Mutating a nanobody against an HAD-IIIA family hydrolase

The target was an HAD-IIIA family hydrolase: MPILAESDFSRRAAELEWILCDADGVLTDGGLYYDRRGHNQLRFDARDGLGLKLAQLAGLKVGILSGRDSAALERRASELKLEFLAMGVADKRAGLETFLTRHNTVARRIAYVGDDLPDLVVLGQCGLSFAPADAAQEVRDVVHRVLDNPGGHGAVREMVELVLRARGDWDQLFSRFTFDS

The starting nanobody, numbered sequentially along its chain, was: QVQLQESGGGLVQPGGSLRLSCAASGFTFSESAMYWVRQAPEKGLEWVSTIRASDNKTYYKDSVKGRFTVSRDNAKNTLYLQMNSLKPEDAAQYYCAKASWYYLSSGYPDGPFDYRGQGTQVTVSS

A model of the two together, with the target as the first chain:
Amino acid sequence: MPILAESDFSRRAAELEWILCDADGVLTDGGLYYDRRGHNQLRFDARDGLGLKLAQLAGLKVGILSGRDSAALERRASELKLEFLAMGVADKRAGLETFLTRHNTVARRIAYVGDDLPDLVVLGQCGLSFAPADAAQEVRDVVHRVLDNPGGHGAVREMVELVLRARGDWDQLFSRFTFDS
Amino acid sequence: QVQLQESGGGLVQPGGSLRLSCAASGFTFSESAMYWVRQAPEKGLEWVSTIRASDNKTYYKDSVKGRFTVSRDNAKNTLYLQMNSLKPEDAAQYYCAKASWYYLSSGYPDGPFDYRGQGTQVTVSS
């Protein structure tokens, strides 16, 4: 997918209701760490956490669509008070269709960030599509924006900033941090 | 392959108690939220209870709050439902379930349950 003109990007950003993220390779760097009992450990980036909270403050809803079950991911979604979490979703097409019906919405109102082949079916339908810098080549070739940051190292934060700037929401949120207003 | 095996159903009088068990295999039980759902004759599948993986927080359908208690034993890969003060309207086939689709802030998993066992029958009769 060629890079959208700025006006088209901004128009699509204005129509968004949801940010949906893949987890592995997006919120994380793709590393899977297991303890001796087989429990999965994940590392999340704090910058992404604040980014997602800023999206929520701007009125966007946030969710995760993950192919794997993870108690660590469940805990992260809970502490960020995300609106939606799906785990163990092997078929992302069916996952997206269920999501759209469940929330009475359409794909053009979703920004999605994904990193690998299972994400292509969502990336091809959503209103704005993003990939981390280290995403699979086939994913990077089709998204509206390839992010400068890799998964698990600020990619989601960067994506949210791009969306909020395009919506005209960034400056008011940013001003909360520049002085004692 | 995900496998779920319910047991512990039976016939009880109104006001009685039952404890359902669900043996789980084919997935990492401790990483998954688990659910109890039920189906009465000629009715759809109805959510009963949820227990989260990360902190064991529990959620219940309003009509069973205070009477039912969900719990899990991750060492035994087993999910439980303690049902007290049973009413005729609780009679149903009970399934333990694993859903893949979403986390609800309200605790209501209102979506498809991709995996469930064959169920265990709970009958409440005077």

All structures here were modeled, and every effect on binding is a prediction rather than a measurement.

The first mutant combined E31D, R52S and W101F, and it outperformed the starting nanobody in silico. In CDR3, W101 had rested against the target's V89, A94 and G95. Phenylalanine kept V89 and G95 and added F84, A86 and T98, suggesting a better fit to this largely nonpolar patch. D31 stayed against the target's D69 and S70, S52 gave up arginine's hydrogen bond to target S78, and the nanobody's L104 gained packing against A77 and L82. No single mutation could take the credit, and all three entered the baseline, the best design so far.

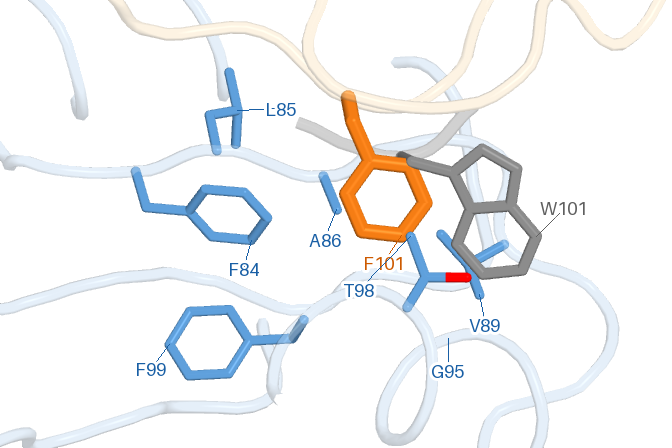
W101F, with the old side chain in gray, the new one in orange, and target residues including F84, A86, V89 and T98 in blue. In every panel, a dashed line is a polar contact in that particular model; the description keeps to bonds found in a majority of the models.

Adding K57F, F101R and P112W to that baseline ranked far lower. The model could not place this mutant reliably, so there were no new contacts to inspect. Putting a charged arginine against the target's F84, A86 and V89 was a plausible cause, and the baseline stood.

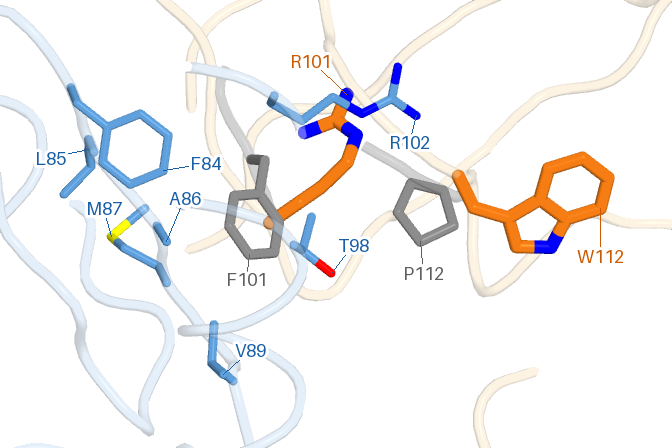
F101R and P112W laid onto the earlier pose, near target F84, A86, T98 and R102.

Next came T28V, S100G, Y102K and P112L, a set predicted to be very harmful. In the baseline, S100 and Y102 had paired their backbones with the target's M87 and L85, as neighboring strands do in a sheet. Disturbing that pairing may have mattered, but no dependable structure emerged to show it. The set was dropped.

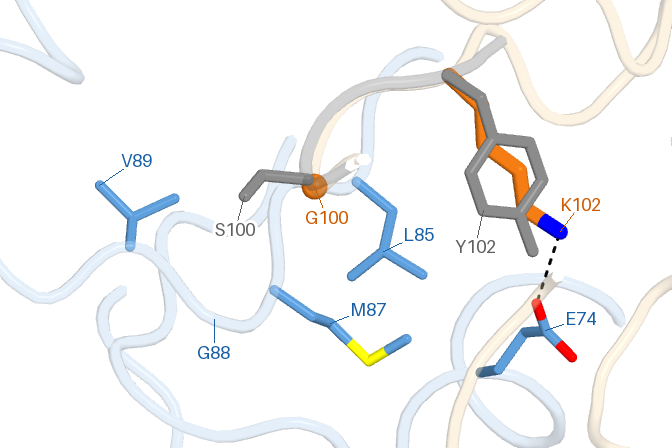
Y102K and S100G, with target E74, L85, M87 and G88.

S54D, tried alone, ranked lower and was not kept. This CDR2 serine had touched the target's A71 and R75 and hydrogen bonded to E74, whereas aspartate retained only the A71 contact. Repulsion from the negatively charged E74 was the likely reason, especially with the nanobody's D55 already nearby.

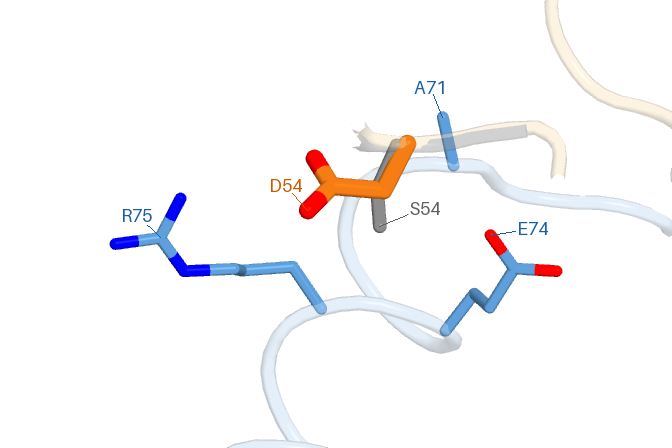
S54D beside target A71, E74 and R75.

A mutant carrying T28D, Y102R, Y103R and D110I underperformed badly in silico and was discarded. Y102 had contacted the target's E74 and L85, and Y103 had hydrogen bonded to its H103. Two adjacent arginines may have been poor substitutes for those rings, though the complex was too uncertain to tell.

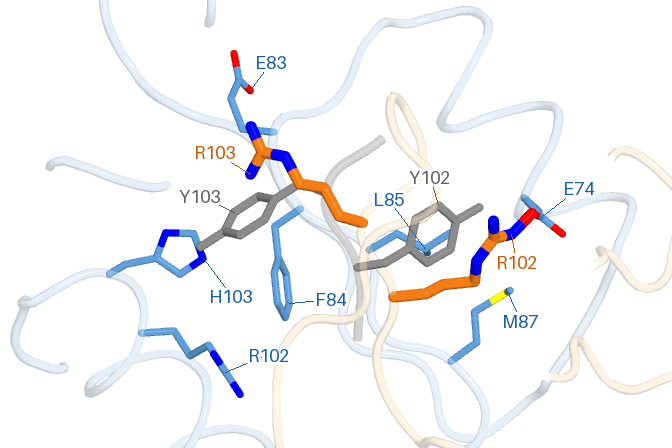
Y102R and Y103R, with target E74, F84, L85 and H103.

The combination of S54R, Y103R, L104I and D110Y also ranked far below the baseline. It altered the serine beside the target's E74, the tyrosine on its H103, and the leucine against its A77, L82 and L85. Y103R was shared with the previous mutant, which made it a suspect, but without a trustworthy structure or a separate test the cause stayed open.

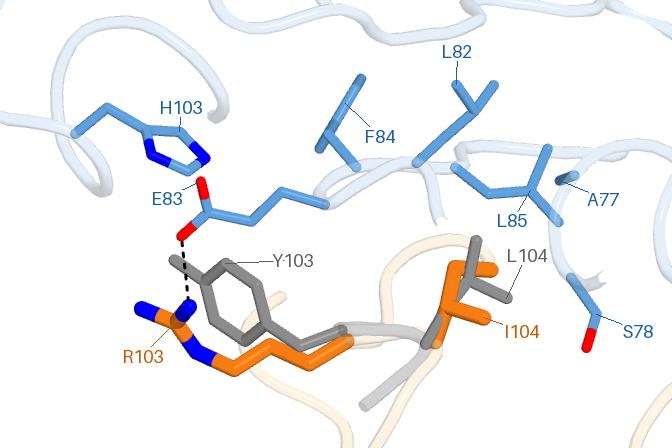
L104I and Y103R among target A77, L82, L85 and H103.

Y102G, on its own, was predicted to be helpful. Removing the ring cost a hydrogen bond to the target's E74 and packing against E74 and L85, yet the backbone hydrogen bond to L85 survived. The nanobody's F101 also gained a contact with target F99. Perhaps the extra room or flexibility let the loop seat its phenylalanine better. G102 joined the baseline.

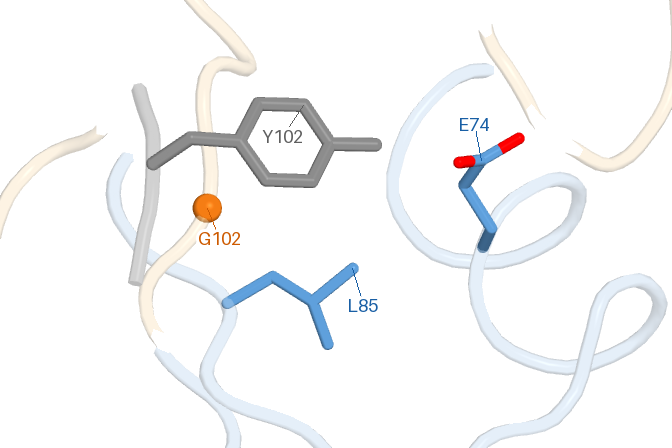
Y102G next to target E74 and L85.

Against this new baseline, S52R, S100K and F101E together ranked far lower and were rejected. F101 had been nestled among the target's F84, A86, G95, T98 and F99. Burying a glutamate there would be expected to be costly, although the model offered no credible arrangement to confirm it.

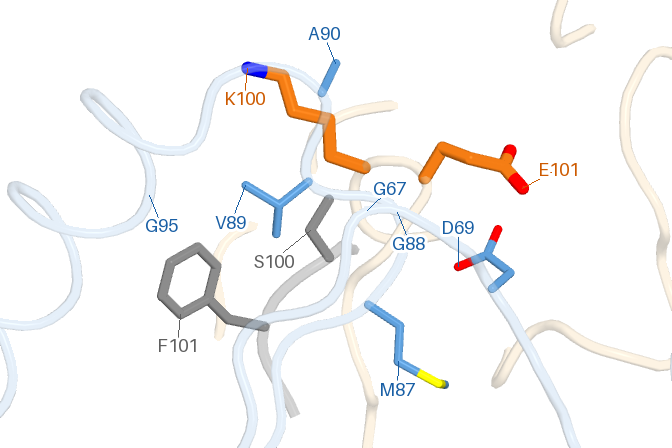
F101E and S100K laid onto the earlier pose, near target D69, M87, V89 and G95.

The mutant with T28I, S30R, D31E and D110E underperformed in silico. R30 traded serine's hydrogen bond to the target's H39 for one to the backbone of R37, and E31 lost aspartate's bond to H39 too. E110 exchanged a hydrogen bond to target H103 for a salt bridge with R102, while I28 made no lasting contact. The losses at H39 may have outweighed the gains, and the baseline remained.

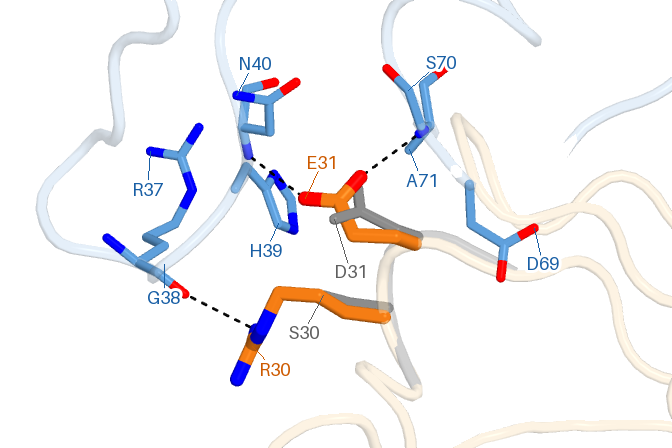
D31E and S30R, with target R37, H39, N40 and D69.

Introducing D31N, A53N and L104W was predicted to be strongly harmful, so none was carried forward. A53 had sat against the target's A71, and L104 against its A77, L82, F84 and L85. Larger side chains might have crowded either site, but the nanobody's position could not be modeled with confidence.

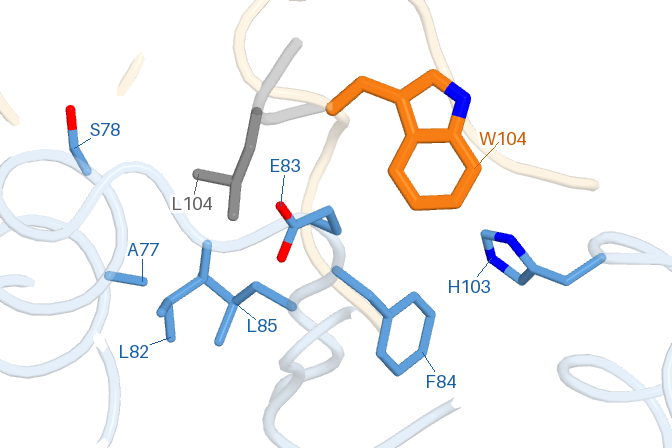
L104W laid onto the earlier pose, among target A77, L82, F84 and L85.

S100V alone was predicted to be harmless, ranking about level with the baseline. Valine preserved the backbone pairing with the target's M87 and replaced serine's other hydrogen bonds, to the M87 and G88 backbones, with packing against G88 and V89. A few contacts slipped elsewhere, including the bond from D31 to target H39. The exchange appeared roughly even, and the baseline kept its serine.

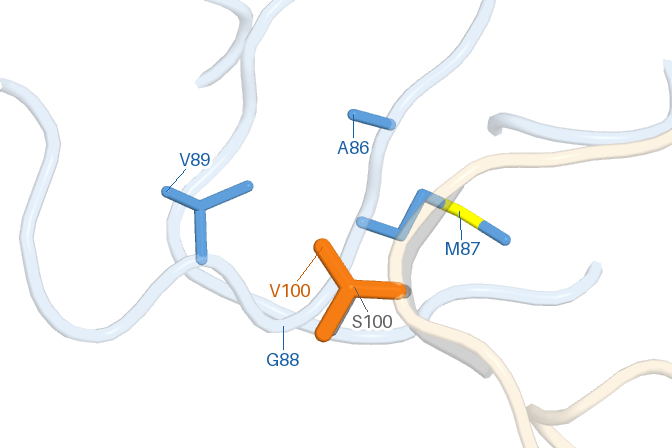
S100V alongside target A86, M87, G88 and V89.

With S30T, S54E, S100Y and G111D, the nanobody ranked far lower, leaving the baseline unchanged. S54E again placed an acid where the serine had bonded to the target's E74, so repulsion may have contributed. With three other mutations and no reliable complex, that remained an inference.

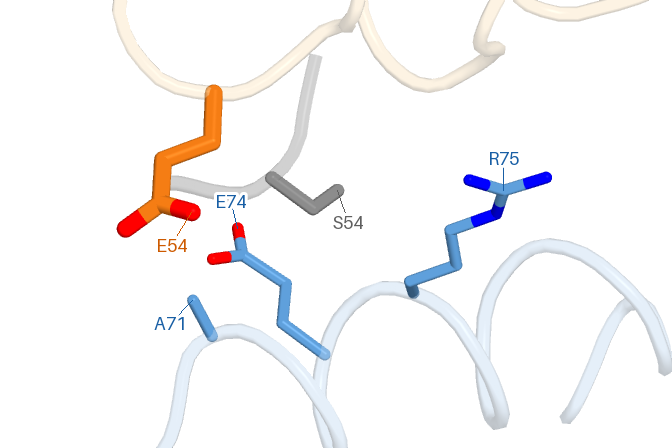
S54E, with target A71, E74 and R75.

Then D31E, S100P and G102Y were combined, and they underperformed in silico. Proline, which has no backbone amide hydrogen to donate, touched the target's G88 and V89 but lost the pairing with M87. The returning tyrosine lay against target F84, A86 and T98 without the backbone bond to L85, and F101 lost target F99. E31 also gave up the bond to H39. Broken strand pairing seemed the likeliest explanation, and the mutant was set aside.

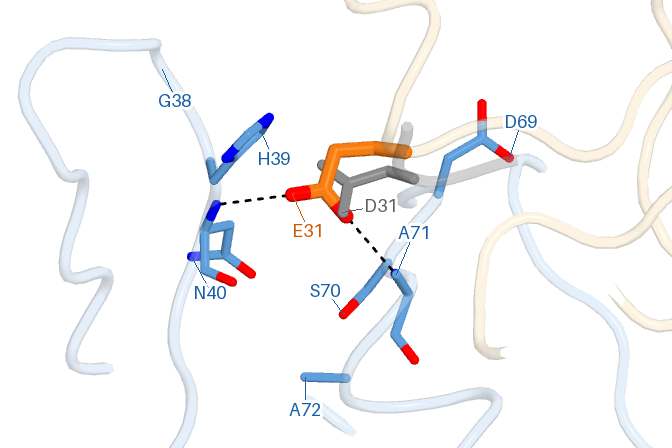
D31E near target H39, N40, D69 and A71.

S30L, D31E and F101I were predicted to be harmful as a group and were not adopted. Isoleucine reached the target's F84 and T98 but missed A86, G95 and F99, suggesting that it filled the patch less fully than a ring. Neither L30 nor E31 kept a hydrogen bond to target H39, and the nanobody's S100 lost some of its bonding to the target's backbone.

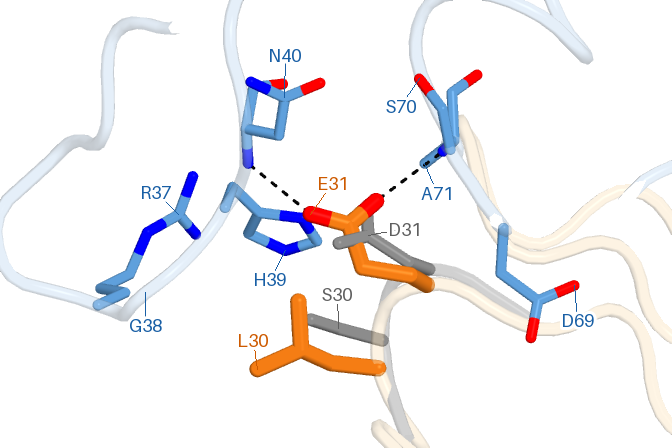
D31E and S30L, with target G38, H39, N40 and S70.

A mutant bearing D31E, S54Y, S100V and P112D ranked higher and became the baseline. Y54 kept serine's packing against the target's A71 and R75 and its backbone bond to E74, while trading the other E74 bond for one to R75. E31 lay against target H39, D69 and S70, V100 maintained the pairing with M87, and D112 had no steady partner where proline had only grazed the target. Since S100V alone had changed little and D31E had appeared in lower-ranked mutants, S54Y was a tempting explanation, but it was never isolated.

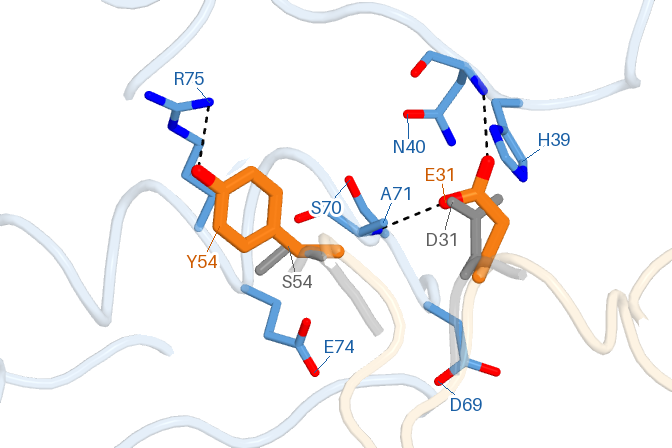
D31E and S54Y, with target H39, N40, A71, E74 and R75.

That mutant was the best design overall, and it ranked far above the start, with moderate confidence in its predicted interface. It carried R52S, S54Y, S100V, W101F, Y102G and P112D, with position 31 back at glutamate: QVQLQESGGGLVQPGGSLRLSCAASGFTFSESAMYWVRQAPEKGLEWVSTISAYDNKTYYKDSVKGRFTVSRDNAKNTLYLQMNSLKPEDAAQYYCAKAVFGYLSSGYPDGDFDYRGQGTQVTVSS

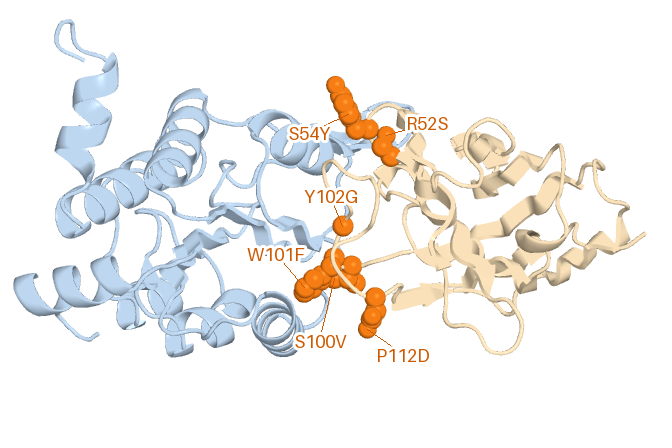
The whole final complex, with the target in pale blue, the nanobody in pale orange, and side chains that differ from the start as orange spheres.

So what did this target want from a binder? The predictions favored a CDR3 whose backbone at positions 100 and 102 paired with the target's M87 and L85, with serine or valine at 100 and glycine at 102. Between them, they favored phenylalanine at 101, against the target's F84, A86, T98 and F99. Around that core, the better designs had an uncharged hydrogen-bonding residue at 54, serine at 30 for target H39, either acid at 31 for target N40 and A71, and the unmutated K98 in a salt bridge with target D69.

The predictions disfavored aspartate at nanobody position 54, beside the target's E74. Less certainly, because these mutations came only in combinations, they also argued against other charges at 54, proline at 100, a charge or isoleucine at 101, and positive side chains at 102 and 103.